The starting design was a 93-residue minibinder that lay with its second helix across the target, a DUF86 domain-containing protein from Chloroflexota.

Target sequence: MSKKSPADYLRDLLQELDDIATFTSEGKPGFFTDAKTRKAVIRSYEVIGEIAKRLPDNLRNANPQVDWRKLIGFRDFLAHHYEEVILEFIWDAVDDLPALRATITKMLDDLVVGE

Starting design: MPEEDREAYEAFRAKIAAIFEKYEPYMTESQKNAAYIASLYGTELIEKGIPLTGEIPVEGSGAGEVPAGEILERLQRGLAELEREIAEAKARQ

The predicted pose of the binder on its target:
Amino acid sequence: MSKKSPADYLRDLLQELDDIATFTSEGKPGFFTDAKTRKAVIRSYEVIGEIAKRLPDNLRNANPQVDWRKLIGFRDFLAHHYEEVILEFIWDAVDDLPALRATITKMLDDLVVGE
Amino acid sequence: MPEEDREAYEAFRAKIAAIFEKYEPYMTESQKNAAYIASLYGTELIEKGIPLTGEIPVEGSGAGEVPAGEILERLQRGLAELEREIAEAKARQ
């Protein structure tokens, strides 16, 4: 039986975002040359997509500034098409993560406070 | 990039849009999501100006740089197989 609330999922999502920031802290050259770093980042995107898929529809719908289909779809794409994963596009997505993190933080704050 | 290369990327994206228009009620969410990401690949290749001959790094065992045209062909083959599966699901209804 699942024990995670929507707030727990948002906290897990924030942890994955922080992990990606750590994995990519040495920049683009490190990402492109270090297979361990790339595997860790890809794994975190898979978890983020799975969490996004499990969030209640009303939470996603209240935050349309987030491209939820892209987050969920990247996880599904990785499951079916990992041999076509263009490294540059994974790296470009990292630039969008601070804005995502800010939105997820606000969602969590609103959920906890607005109970 | 050459105009014909941009047209190839745009044709790929148009094919995905046509599949959604024709088959969306018969597609699983996973199929819809994967097709959406493949369409974004076409958009990003155009925006970055990567010609079909442009070598790009991809993730995978033993993979190095691969021409963008080969990536497009792989995606096109996957899309054709996807469309075939969806059409079969529709025909059973």
């Amino acid at each position: 039986m699942s024990k995670k609330s929507p707030a727990d999922y948002l906290r897990d999502l924030l942890q994955e975002l922080d992990d990606i920031a750590t994995f990519t802290s040495e920049g683009k050259p490190g990402f492109f040359t270090d297979a361990k770093t790339r595997k860790a980042v890809i794994r975190s995107y898979e978890v983020i997509g799975e969490i996004a898929k499990r969030l209640p529809d009303n939470l996603r719908n209240a935050n349309p500034q987030v491209d939820w289909r892209k987050l969920i779809g990247f996880r599904d794409f990785l499951a079916h098409h990992y041999e076509e994963v263009i490294l540059e596009f994974i790296w470009d997505a990292v630039d969008d993560l601070p804005a995502l993190r800010a939105t997820i933080t606000k969602m969590l704050d609103d959920l906890v406070v607005g109970e | 990039m050459p105009e014909e290369d941009r047209e190839a990327y745009e044709a790929f994206r148009a094919k995905i849009a046509a599949i959604f228009e024709k088959y969306e009620p018969y597609m699983t969410e996973s199929q819809k999501n994967a097709a959406y990401i493949a369409s974004l690949y076409g958009t990003e290749l155009i925006e970055k100006g990567i010609p079909l001959t442009g070598e790009i790094p991809v993730e995978g065992s033993g993979a190095g740089e691969v021409p963008a045209g080969e990536i497009l062909e792989r995606l096109q083959r996957g899309l054709a197989e996807l469309e075939r599966e969806i059409a079969e699901a529709k025909a059973r209804q």

All structures and binding outcomes here were computed, and none came from measurement.

On binder helix 2, I37 and Y41 covered an aromatic patch formed by target F74, F77 and F89, while S30 and N33 hydrogen-bonded to target H80 and D76, respectively. Binder strand 1 paired with the target backbone at V85 and L87, and helix 3 rested near target E84. Each variant added a single mutation to the running best.

P57V changed a strand 1 proline that touched target F32 and L87 and shared a backbone hydrogen bond with the latter. With this mutation, the binder's engagement with the target was predicted to be preserved, and the starting design stayed in place. Valine lost target F32 but kept both interactions with L87, suggesting that the strand pairing mattered more than the proline ring.

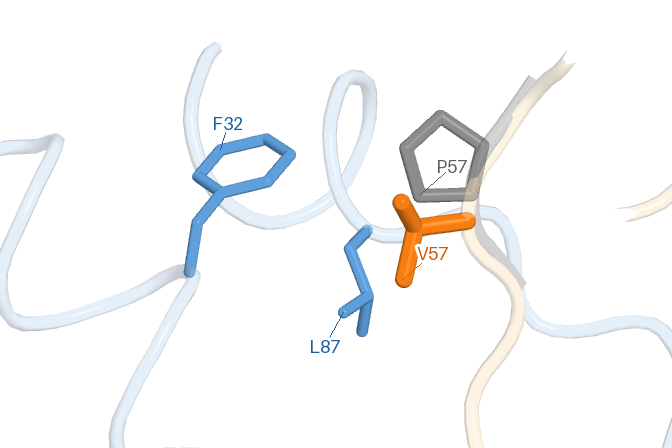
P57V is shown with target F32 and L87, with the old side chain in gray, the new one in orange and target residues in blue. Each close-up shows one of several predicted models, with close polar atoms joined by dashes; a bond that most other predictions lack is treated as absent in the text.

L40Y replaced a helix 2 leucine that lay against target K70. The variant was expected to leave the binder about as able to bind, and it was not kept. Tyrosine met the same lysine. Elsewhere, binder E29 gained a salt bridge to target R69 while helix 3 lost contacts with target E83 and E84, changes that may have offset each other.

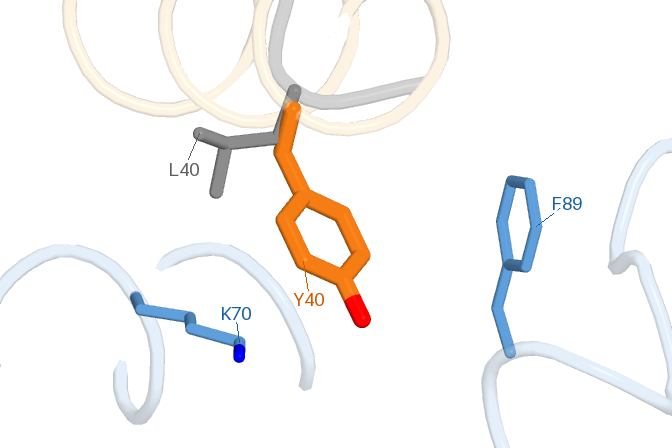
L40Y is shown with target K70 and F89.

Q76K altered a helix 3 glutamine that had no consistent contact with the target. The running best was outperformed as a binder in the prediction, and Q76K was carried forward. The lysine made no lasting contact either. Binder S30, A34 and A38 picked up target D76, H80 and Y82, respectively, while a few other contacts dropped away. The binder may have settled differently, but the contacts offered no direct explanation.

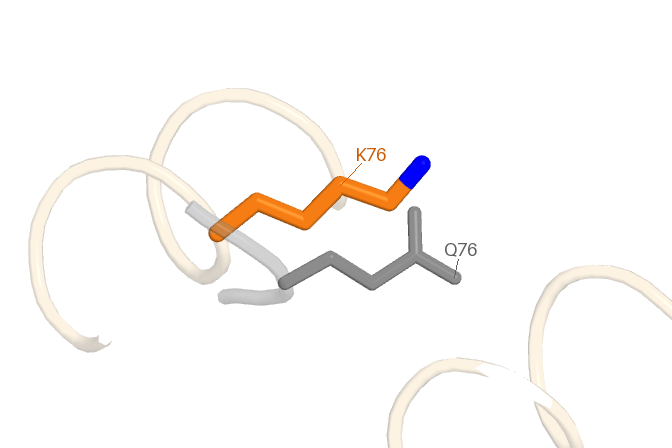
Q76K is shown with no target residue near enough to be drawn.

L45K put a charge in place of a helix 2 leucine that leaned on target F89. This seemed to hurt predicted binding badly, and leucine stayed. The variant could not be placed reliably on the target, so there were no new contacts to read. A lysine may have been costly to bury beside the aromatic patch.

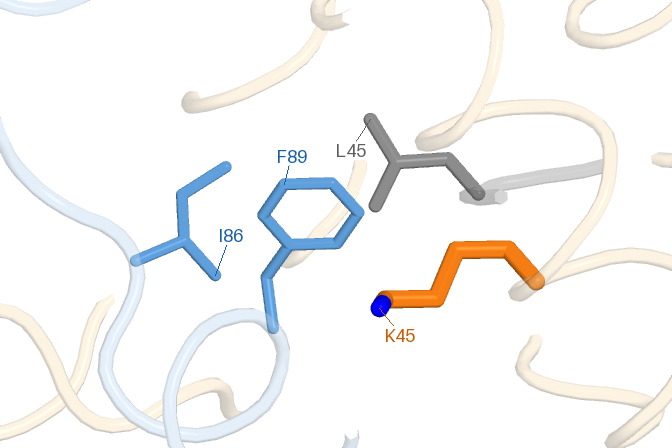
L45K is shown with target I86 and F89.

N33K replaced the helix 2 asparagine that sat against target G73 and D76 and hydrogen-bonded to the aspartate. The variant was modelled as binding far less strongly than the running best and was dropped. No dependable arrangement of the complex emerged. Although lysine can pair with aspartate, its long side chain probably did not fit where the helices approached closely at target G73.

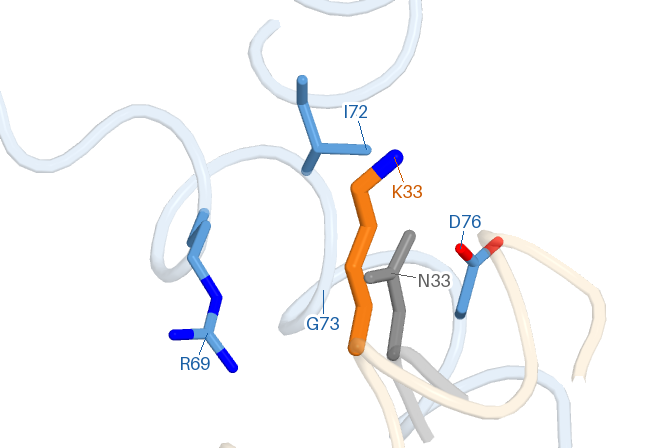
N33K is shown with target R69, I72, G73 and D76.

E44F exchanged a helix 2 glutamate that touched target F89 for an aromatic residue. Once the binder took it on, predicted engagement was enhanced, and the variant became the running best. The ring reached target I86, E88 and F89, while binder L45 and K48 gave up their contacts with F89. Binder Y36 also regained target D67 and K70. Wider packing may have helped, as may removing a negative charge near target E88 and D92.

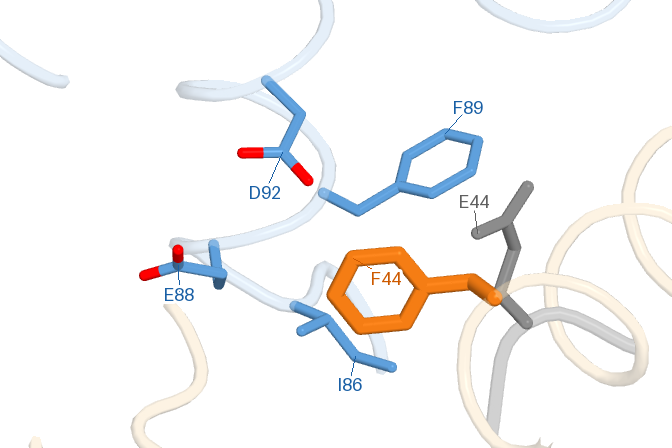
E44F is shown with target I86, E88, F89 and D92.

E59K reversed the charge of a strand 1 glutamate that formed a salt bridge with target R38, hydrogen-bonded to Y82 and touched I42, V85 and L87. The mutation was predicted to leave the binder less able to bind, so it was set aside. Lysine kept the backbone bond to target V85 and some packing, but lost R38, L87 and the hydrogen bond to Y82. Repulsion from target R38 and K39 was a likely cause.

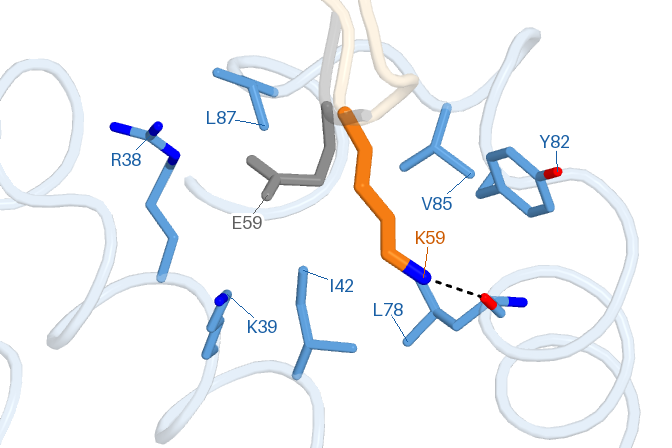
E59K is shown with target R38, K39, I42, Y82, V85 and L87.

Y41F removed the hydroxyl from a helix 2 tyrosine that nestled among target F77, I86 and F89 and hydrogen-bonded to the backbone of E84 and I86. The running best remained by far the better predicted binder. Phenylalanine still touched target I86 and F89, but the hydrogen bonds and the F77 contact were gone. The hydroxyl apparently anchored the ring while satisfying polar groups on the target strand.

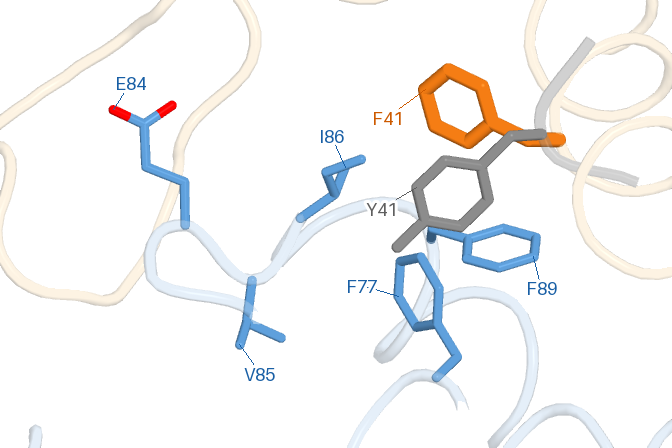
Y41F is shown with target F77, E84, V85, I86 and F89.

E59Q put a neutral amide in place of the strand 1 glutamate paired with target R38. It looked binding-neutral in the computation, and glutamate was retained. Glutamine hydrogen-bonded to target R38, touched I42 and V85, and kept the backbone pairing. A polar side chain of the same length seemed sufficient, even without the charge.

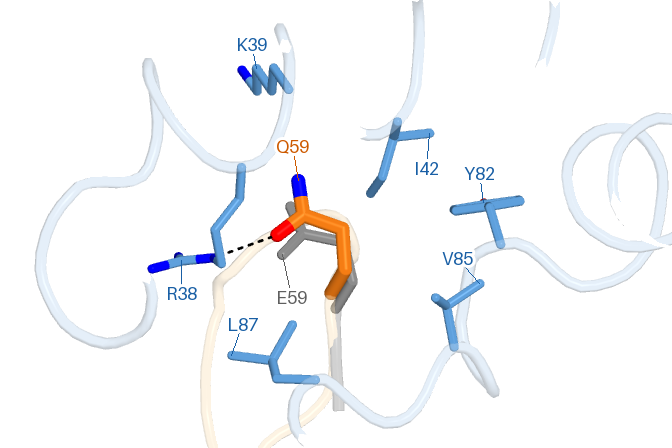
E59Q is shown with target R38, K39, I42, Y82, V85 and L87.

I37F enlarged a helix 2 isoleucine that contacted target K70, G73, F74 and F77. The variant was predicted to bind more strongly than the running best and took its place. Phenylalanine traded target K70 for F89 and kept the other partners, while neighboring binder A38 gained target F77. The ring probably filled the aromatic patch more completely than the branched side chain had.

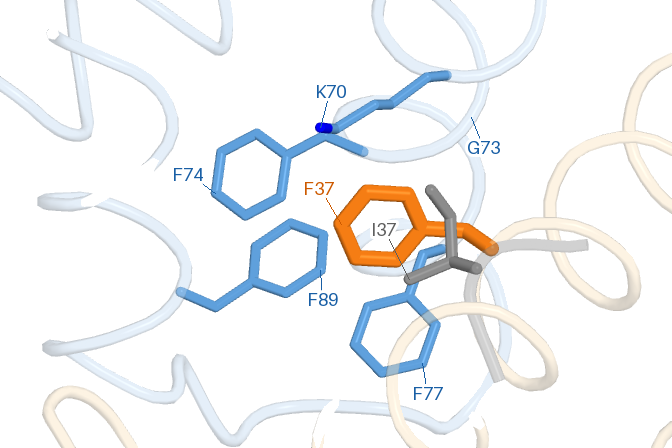
I37F is shown with target K70, G73, F74, F77 and F89.

E59D shortened the strand 1 glutamate, which by then formed salt bridges with target R38 and K39 and touched I42 and L87. With aspartate there, modelled engagement was impaired, and the mutation was discarded. The salt bridges and the backbone bond to target V85 survived, but the L87 contact did not, and binder S61 no longer packed against target E83. Reach therefore appeared to matter even when charge was conserved.

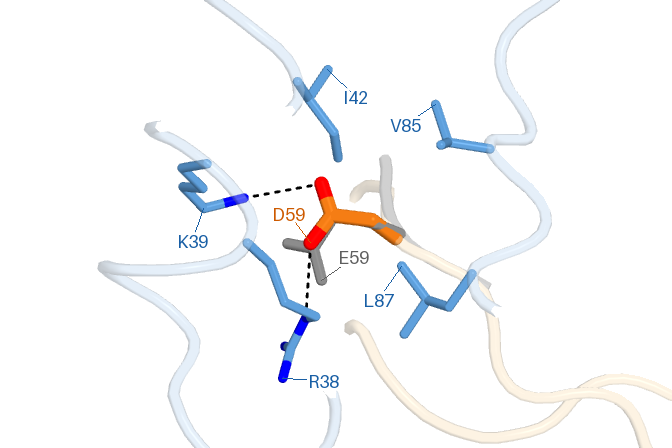
E59D is shown with target R38, K39, I42, V85 and L87.

F44H placed a smaller, more polar ring at the helix 2 position that covered target I86, E88 and F89. The binder was expected to be about as able to bind as before, and phenylalanine stayed. Histidine held on to target E88 and F89 but not I86. This suggested that the earlier gain here came from having a ring or losing the acid, more than from reaching target I86.

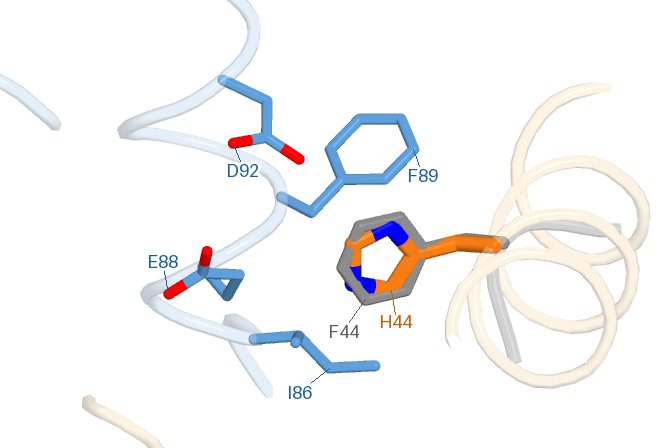
F44H is shown with target I86, E88, F89 and D92.

S61R changed a binder loop serine that touched and hydrogen-bonded to target E83. The running best was roughly matched in predicted binding and was kept. Arginine formed a salt bridge with the same glutamate. The cost of ordering and desolvating a long charged side chain may have cancelled any benefit.

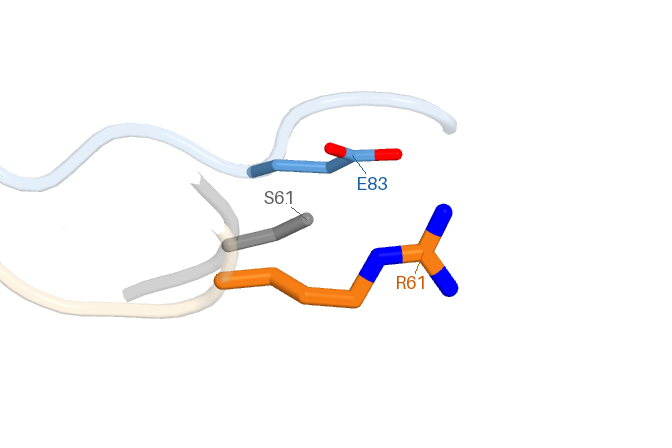
S61R is shown with target E83.

F20Y added a hydroxyl to a helix 1 phenylalanine that only grazed target R69. It seemed to make little difference to computed binding and was not adopted. Tyrosine gained a hydrogen bond to that arginine, but at the rim of the interface such a bond probably offered little over one to water.

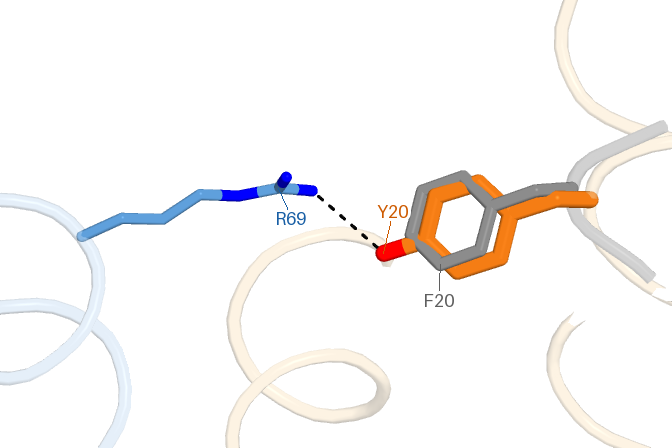
F20Y is shown with target R69.

G78V introduced a side chain at a helix 3 glycine in faint contact with target H81 and Y82. The variant appeared in the model to bind less strongly than the running best, so glycine remained. Valine pressed against target Y82. Some contacts formed elsewhere, but binder A38 lost that tyrosine, and binder S30 and A34 lost target D76. The added bulk may have nudged helix 2 out of position.

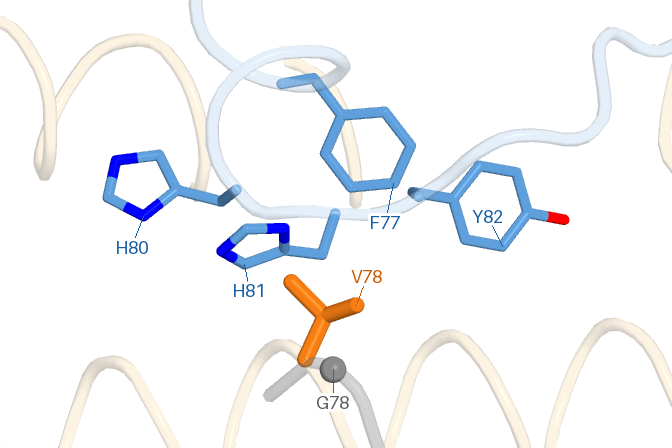
G78V is shown with target F77, H80, H81 and Y82.

I56V trimmed a strand 1 isoleucine that rested on target I86. Engagement was predicted to be preserved, and the running best was unchanged. Valine kept the same contact, so the extra carbon seemed dispensable.

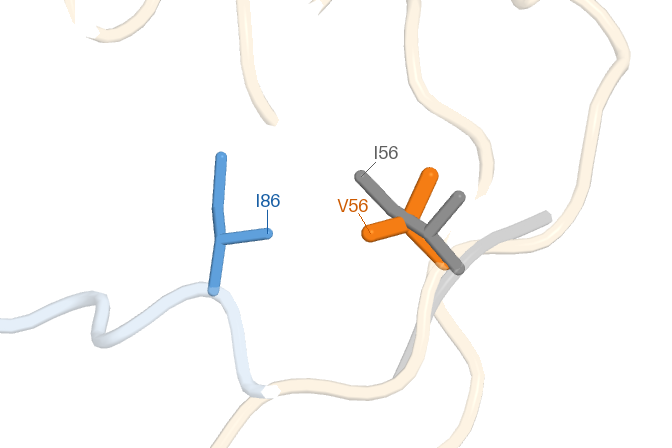
I56V is shown with target I86.

The best design overall carried Q76K, E44F and I37F. It was predicted to bind far better than the starting design, with a confidently modelled interface.

Final design: MPEEDREAYEAFRAKIAAIFEKYEPYMTESQKNAAYFASLYGTFLIEKGIPLTGEIPVEGSGAGEVPAGEILERLKRGLAELEREIAEAKARQ

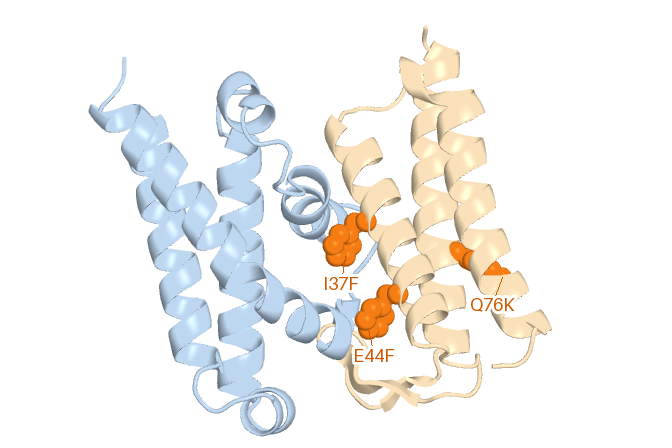
The final complex is shown with the target in pale blue, the binder in pale orange and the side chains that differ from the start as orange spheres.

Taken together, the predictions favored a binder helix that presented rings to the target surface formed by F74, F77, I86 and F89. Binder position 37 did better with phenylalanine, position 41 needed the tyrosine hydroxyl that reached the target backbone, and position 44 accepted phenylalanine or histidine in place of glutamate. On either side, the models favored keeping the compact, polar N33 against target D76 and the hydrophobic L45. Along the paired strand, binder position 59 was best served by glutamate or glutamine facing target R38. Lysine was favored at binder position 76, for reasons that remained unclear.

The predictions weighed most heavily against lysine at binder position 33 or 45 and against losing the hydroxyl at 41. They also disfavored lysine or the shorter aspartate at 59, and valine in place of glycine at 78. Binder positions 20, 40, 56, 57 and 61 tolerated the mutations tried, but new polar contacts at the edge of the interface brought no predicted gain.